# A nanobody against a Streptomyces DUF4097 protein

Our target is a DUF4097 family beta strand repeat-containing protein from Streptomyces: MPTIRLIEAFVTLPAGSSLAVVTTSADTTVYGDLARLSVHSVSGDVTAQTVRVLETDTTSGDIAAETVTGELAARSVSGDVQVFSYQGDTANATTVSGDISLSATAQATGFITANSVSGDVHVTGAGHLTPRVHSVSGYALAH

Here is the starting nanobody, numbered sequentially like the target: EVQLVESGGGLVQAGGSLRLSCVASGINIDLYNMAWYRQPPGNERDWVATIWKGKTYYADSVKGRFTVSRDNAKNTLYLQMNSLEPEDTATYYCWDQNRNIWGQGTLVTVSS

Here is the predicted structure of the unmutated complex.
Amino acid sequence: MPTIRLIEAFVTLPAGSSLAVVTTSADTTVYGDLARLSVHSVSGDVTAQTVRVLETDTTSGDIAAETVTGELAARSVSGDVQVFSYQGDTANATTVSGDISLSATAQATGFITANSVSGDVHVTGAGHLTPRVHSVSGYALAH
Amino acid sequence: EVQLVESGGGLVQAGGSLRLSCVASGINIDLYNMAWYRQPPGNERDWVATIWKGKTYYADSVKGRFTVSRDNAKNTLYLQMNSLEPEDTATYYCWDQNRNIWGQGTLVTVSS
Repeated sequence: MPTIRLIEAFVTLPAGSSLAVVTTSADTTVYGDLARLSVHSVSGDVTAQTVRVLETDTTSGDIAAETVTGELAARSVSGDVQVFSYQGDTANATTVSGDISLSATAQATGFITANSVSGDVHVTGAGHLTPRVHSVSGYALAH
Repeated sequence: EVQLVESGGGLVQAGGSLRLSCVASGINIDLYNMAWYRQPPGNERDWVATIWKGKTYYADSVKGRFTVSRDNAKNTLYLQMNSLEPEDTATYYCWDQNRNIWGQGTLVTVSS
């Protein structure tokens, strides 16, 4: 007797669409370019490619984006936040114990704020900016 | 102490392929969060590809052409580069994200 306890949903949207997702444990994986991605999850991970505005809130799910071109707002308790190519104008990432890593390019402008309580915080490539990074008991480094 | 040594670079014609290797040395190394970056001649170092928490991530310019993988038994991170273009010419570096350690780099030159 099969137990059907896992559902996968596949959604195709025009490039530059906006998407809002709410899950508990399901992972959200987005391919292609979005204007806005908003994800609320408990343990499900968030993986995105190129997004202009990324808004995410998880408890333990990890958040990873390849490229953010406008705005980043990411919050997690124990999940890690990773942006591999940040080119935006406003970034705010906050965790309690999760690590934060954000790699800015020369195109990044404006403000980068990254805070944790016990996680490590690394902002790289932001030498042309004044990023605000802090961790109460972890390491915080910006350069 | 962890050291990263890249190899496999060289001269290749456009449309060709190369496989880069990054061998990690050190006691009980874990290649869990590892990346490839490249520095084109006269330019800044650009992100290419990452393995992070068992998933792979790619810069737009290499997506579909490059594949990052690892062999933990050999302490080696790989970058398979297919359909190479002259714009891929760069020194390629491997990076251990957790330790913030870079290798010495291996030069890839793609001729037209």

Every structure and binding effect we discuss is predicted by computation, and none has been measured.

## Asn98 to Ser and Arg99 to Ser

We begin in the nanobody's CDR3 loop, changing Asn98 and Arg99 to Ser. Neither has a steady contact with the target. According to the structural model, the pair sharply decreases binding. The variant finds no convincing pose, which the contacts don't explain. The starting design remains our baseline, the best so far.

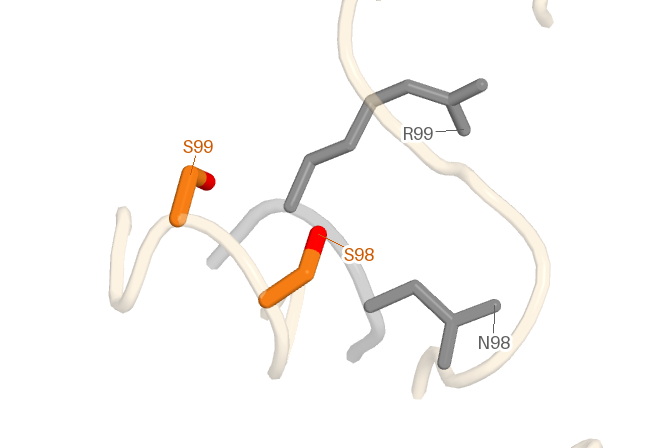
Asn98 to Ser and Arg99 to Ser, with old side chains gray and new ones orange; target residues, blue in these close-ups, are too distant to appear here. In every panel, a dashed line is a polar contact in that particular model; the text counts only contacts that most of the models share.

## Thr50 to Pro and Tyr58 to Leu

Now to CDR2, where Thr50 becomes Pro and Tyr58 becomes Leu. Thr50 rests against the target's Phe84, and the backbone of Tyr58 hydrogen-bonds to the target's Glu66. The predicted effect on binding, judged against the baseline, is a large reduction. No reliable pose emerges. Proline may distort the backbone, but we can't separate the two changes.

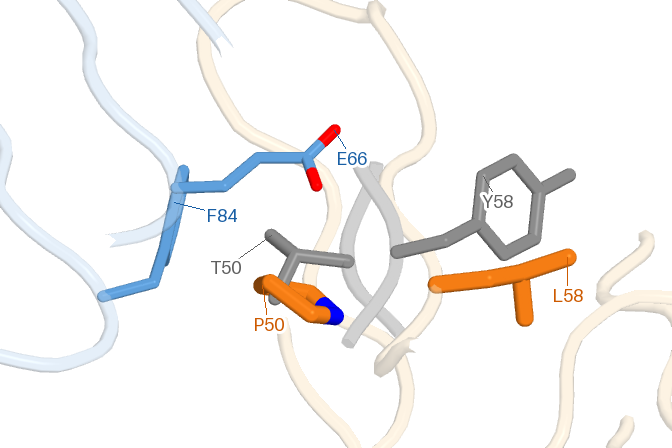
Thr50 to Pro and Tyr58 to Leu, beside the target's Glu66 and Phe84.

## Tyr57 to His

Tyr57, also in CDR2, lies against the target's Thr47, Ala64, Glu66 and Phe84. We change it to His. The computed binding call is a heavy loss. The model can't place this variant with confidence; perhaps the smaller, more polar ring covers that patch poorly.

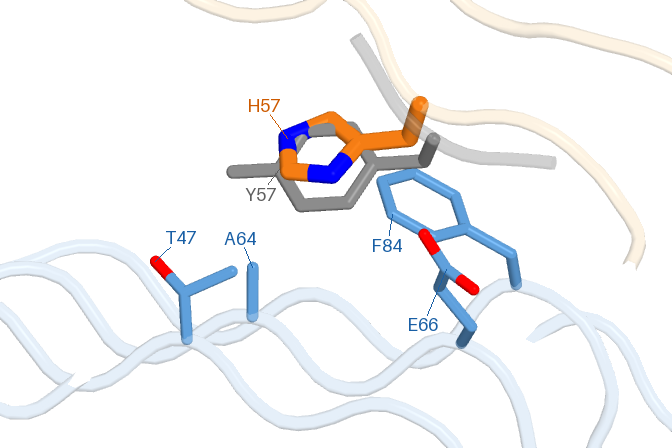
Tyr57 to His, with the target's Thr47, Ala64, Glu66 and Phe84.

## Tyr57 to Phe and Arg99 to Asn

Here Tyr57, on that same patch, becomes Phe, while Arg99, with no steady partner, becomes Asn. According to the model, this increases binding. Phe57 touches the same target residues as Tyr, and Asn99 makes no lasting contact. A more hydrophobic ring may suit the patch, though this variant alone can't assign the credit. Both changes enter the baseline.

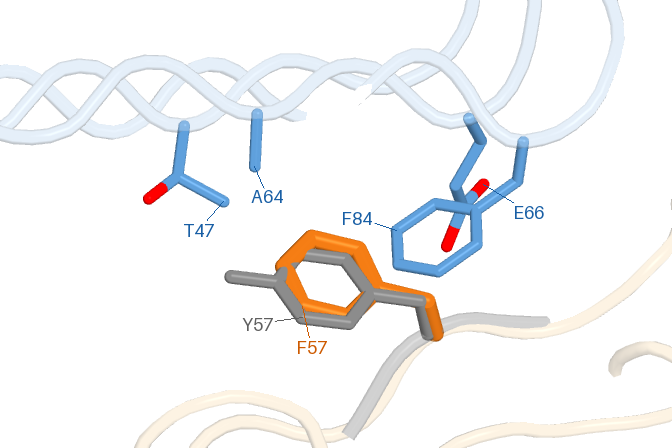
Tyr57 to Phe, against the target's Thr47, Ala64, Glu66 and Phe84.

## Thr50 to Asp and Tyr58 to His

Next, Thr50 goes to Asp and Tyr58 to His, at the contacts with the target's Phe84 and Glu66 respectively. The predicted effect is a steep reduction in binding, with no trustworthy pose. A negative charge beside Phe84 could be costly, but His58 may contribute too.

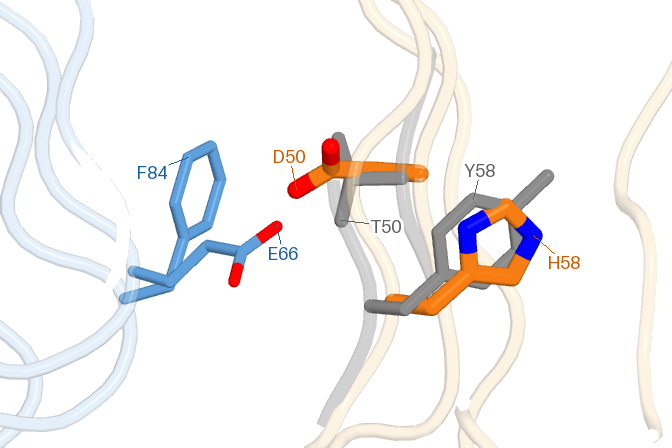
Thr50 to Asp and Tyr58 to His, laid onto the baseline's pose near the target's Glu66 and Phe84.

## Phe57 to Tyr

Now we return Phe57, on the target patch around Ala64, to Tyr, leaving Asn99 in place. The computed call is a loss of binding. Tyr keeps the same neighbours, but the nanobody's Lys55 loses a salt bridge to the target's Asp45 and a hydrogen bond to its Thr47. This variant isolates the hydroxyl, which may be awkward to bury here. Phe stays.

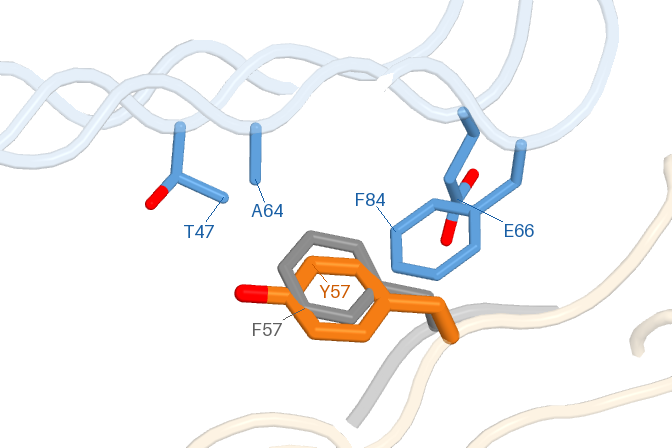
Phe57 to Tyr, with the target's Thr47, Ala64, Glu66 and Phe84.

## Tyr58 to Ser

Tyr58 holds the target's Glu66 through its backbone, and this time it alone changes, to Ser. The model predicts increased binding. The backbone bond survives, although the nanobody's Lys55 loses its hydrogen bond to the target's Thr47. The ring appears dispensable, but the contacts don't say why Ser does better. We carry Ser58 forward.

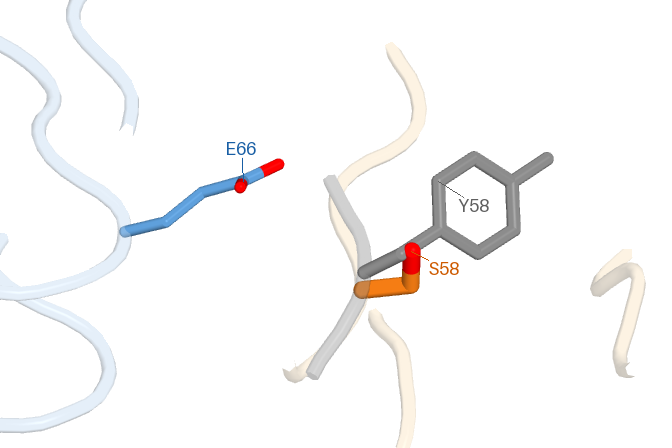
Tyr58 to Ser, beside the target's Glu66.

## Phe57 to Val

Phe57 spans the target's surface from Thr47 to Phe84, and here it becomes Val. Against the baseline, the predicted effect is a large drop in binding. No dependable pose appears. Val is hydrophobic, but probably too short to cover what the ring covers.

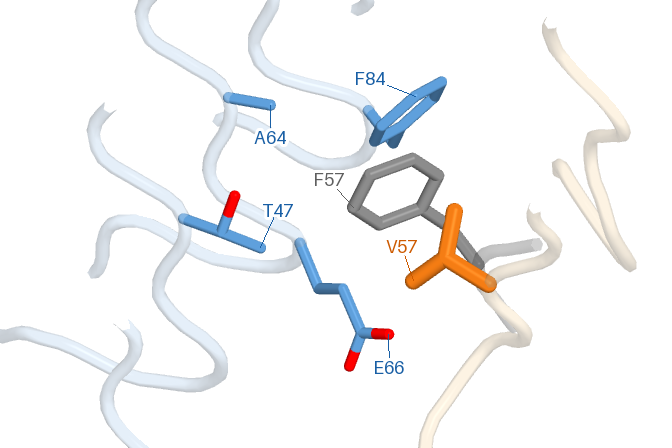
Phe57 to Val, laid onto the baseline's pose by the target's Thr47, Ala64, Glu66 and Phe84.

## Trp52 to Tyr

Trp52 in CDR2 contacts the target's Asp62, Ala64, Asp80, Gln82 and Phe84, and hydrogen-bonds to Gln82. We change it to Tyr. The computed call is a major loss of binding.

Tyr still touches Ala64, Gln82 and Phe84, but gives up the aspartates and the hydrogen bond. Meanwhile, the nanobody's Lys55 trades its salt bridge with the target's Asp45 for a hydrogen bond to Thr47. Trp's broad ring system and its NH donor likely both matter.

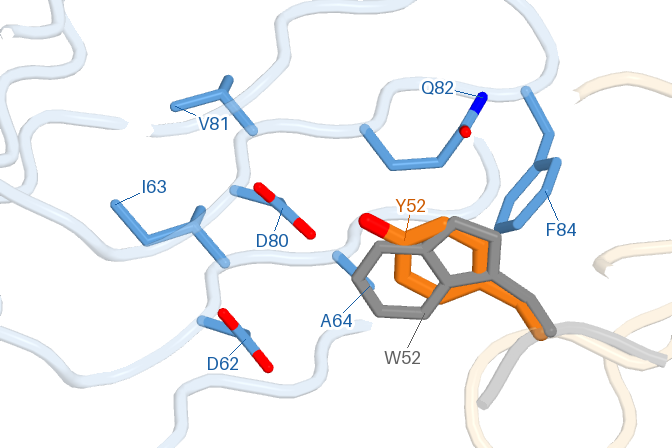
Trp52 to Tyr, among target residues including Asp62, Ala64, Asp80, Gln82 and Phe84.

## Phe57 to Gly

We return to Phe57, lying over the target's Ala64 and its neighbours, and change it to Gly. According to the model, binding falls sharply, and the pose is unresolved. Losing the side chain presumably leaves the patch uncovered and may loosen the loop.

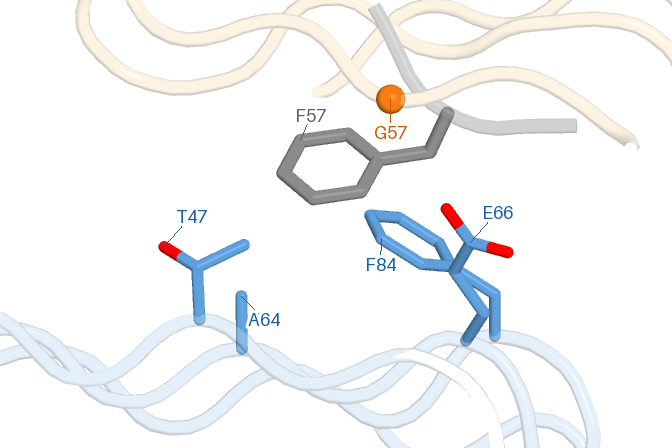
Phe57 to Gly, facing the target's Thr47, Ala64, Glu66 and Phe84.

## Thr50 to Ser

The nanobody's Thr50, against the target's Phe84, now becomes Ser. The predicted effect on binding is an improvement. Ser still meets Phe84, while the nanobody's Lys55 loses its salt bridge to the target's Asp45. Dropping a methyl group may let Phe84 settle more comfortably, though the contacts don't show that. Ser50 joins the baseline.

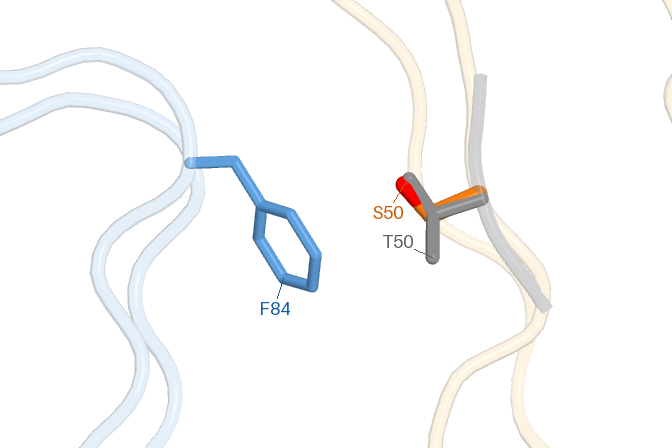
Thr50 to Ser, next to the target's Phe84.

## Phe57 to Lys

One of the target residues beside Phe57 is the acidic Glu66, along with Thr47, Ala64 and Phe84. We change Phe57 to Lys. The computed binding call is a severe loss, without a credible pose. A flexible, charged chain seems a poor substitute for a flat ring, even with an opposite charge nearby.

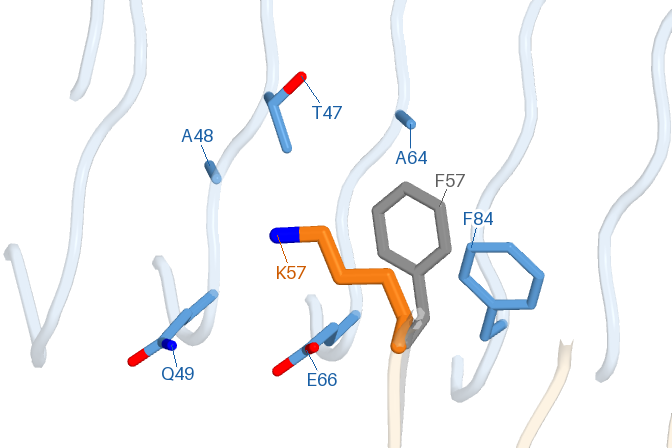
Phe57 to Lys, laid onto the baseline's pose near target residues including Thr47, Ala64, Glu66 and Phe84.

## Asn100 to Asp

Asn100 in CDR3 only grazes the target's His122 and Leu141, and it becomes Asp. According to the model, binding is essentially unaffected. Asp brushes His122 alone, and so marginal a contact probably contributes little. We keep Asn.

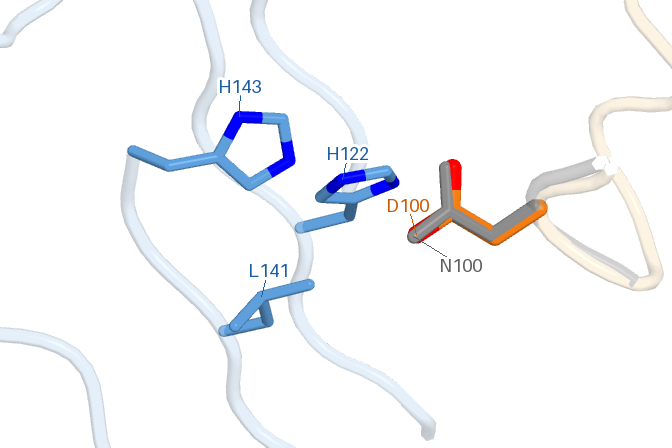
Asn100 to Asp, near the target's His122, Leu141 and His143.

## Ser58 to Arg and Gln97 to Asn

This variant changes Ser58 to Arg and Gln97 to Asn. Ser58 makes the backbone bond to the target's Glu66, and Gln97, in CDR3, hydrogen-bonds to the target's Gln82 and Ser101. The predicted effect is a reduction in binding.

Arg58 keeps the backbone bond and adds a salt bridge to Glu66, and the nanobody's Lys55 regains its bridge to the target's Asp45. But the shorter Asn97 has no steady partner. The lost hydrogen bonds may outweigh the new charge pairs, though neither change is isolated.

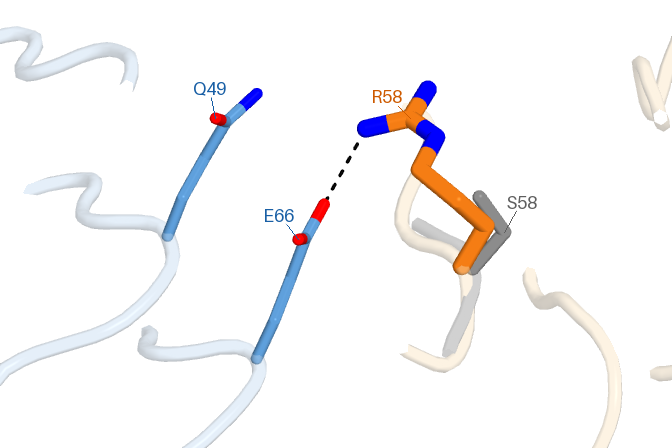
Ser58 to Arg, with the target's Gln49 and Glu66.

## Asp30 to Gly

Over in CDR1, Asp30 has no steady contact with the target, and we change it to Gly. The computed binding call is no real change. Gly doesn't engage the target either, so the position seems to lie outside the interface. The baseline stands.

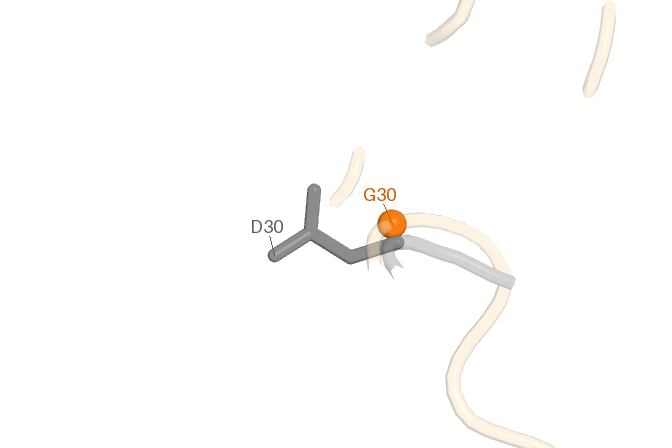
Asp30 to Gly, with no target residue near enough to draw.

## Asp30 to Gly and Asn98 to Asp

Now Asp30 to Gly comes together with Asn98 to Asp in CDR3; neither original residue holds the target. The model leaves binding about where it was. The replacements also lack steady contacts, which may be why they are tolerated. Neither is kept.

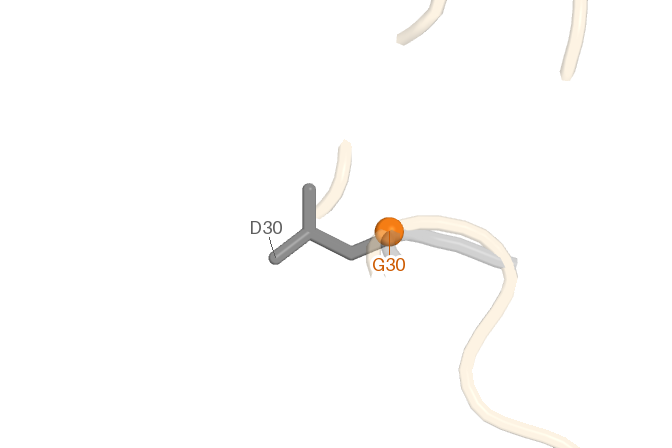
Asp30 to Gly, with no target residue in range.

## Asn28 to Asp

Asn28, another CDR1 residue without a steady target partner, becomes Asp. The predicted effect on binding is neutral. Asp finds no partner either, so its charge is probably too remote to matter, and Asn stays.

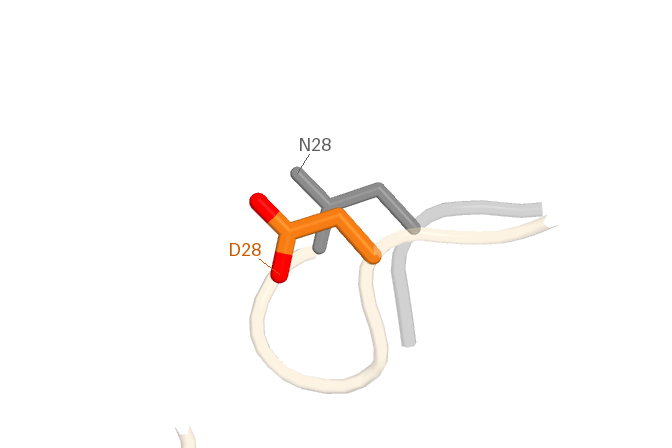
Asn28 to Asp, with no target residue close enough to show.

## Gln97 to Arg

Gln97 hydrogen-bonds to the target's Gln82 and Ser101, and here it becomes Arg. The computed call is a large loss of binding. Arg lies against Ser101 and still bonds to it, but loses Gln82. Asn also lost that partner, which suggests that Gln has the length and amide group to reach it.

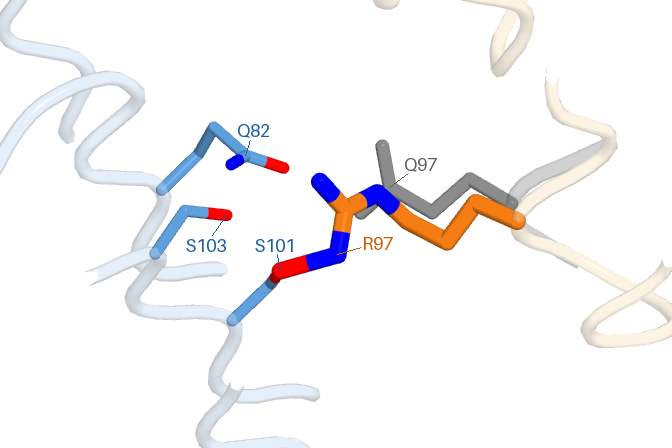
Gln97 to Arg, with the target's Gln82, Ser101 and Ser103.

## What the target wants

The best design carries Thr50 to Ser, Tyr57 to Phe, Tyr58 to Ser and Arg99 to Asn. It is predicted to bind far better than the start, with a confidently modelled interface.

Here is its sequence: EVQLVESGGGLVQAGGSLRLSCVASGINIDLYNMAWYRQPPGNERDWVASIWKGKTFSADSVKGRFTVSRDNAKNTLYLQMNSLEPEDTATYYCWDQNNNIWGQGTLVTVSS

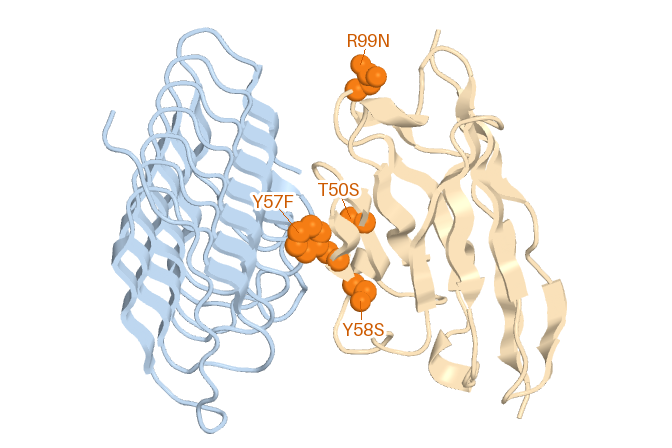
The whole final complex, with the target pale blue, the nanobody pale orange and side chains that differ from the start as orange spheres.

The predictions favor an aromatic CDR2 over the target's Ala64 and Phe84: Trp at nanobody position 52, also bonding to the target's Gln82, and Phe at 57. Beside them they favor small Ser residues at 50 and 58, the latter holding the target's Glu66 through its backbone. In CDR3, they favor Gln97, linking the target's Gln82 and Ser101.

Around this core are modelled contacts that no variant tests. The nanobody's Lys53 pairs with the target's Asp62 and Asp80, and its Lys63 with Glu66. Its Trp47 lies on the target's Glu66 and Phe84, and its Trp95 on His122. Its Tyr37 and Asp60 hydrogen-bond to the target's Ser103 and Thr50 respectively, although Asp60 also sits near the like charge of Glu66.

The predictions argue against shrinking the nanobody's Trp52, replacing its Gln97, or putting anything small, charged or more polar at 57. Pro and Asp at 50 are suspect, though each appears only alongside another change. Extra salt bridges don't guarantee better predicted binding, and the changes tried at 28, 30 and 100 make little difference.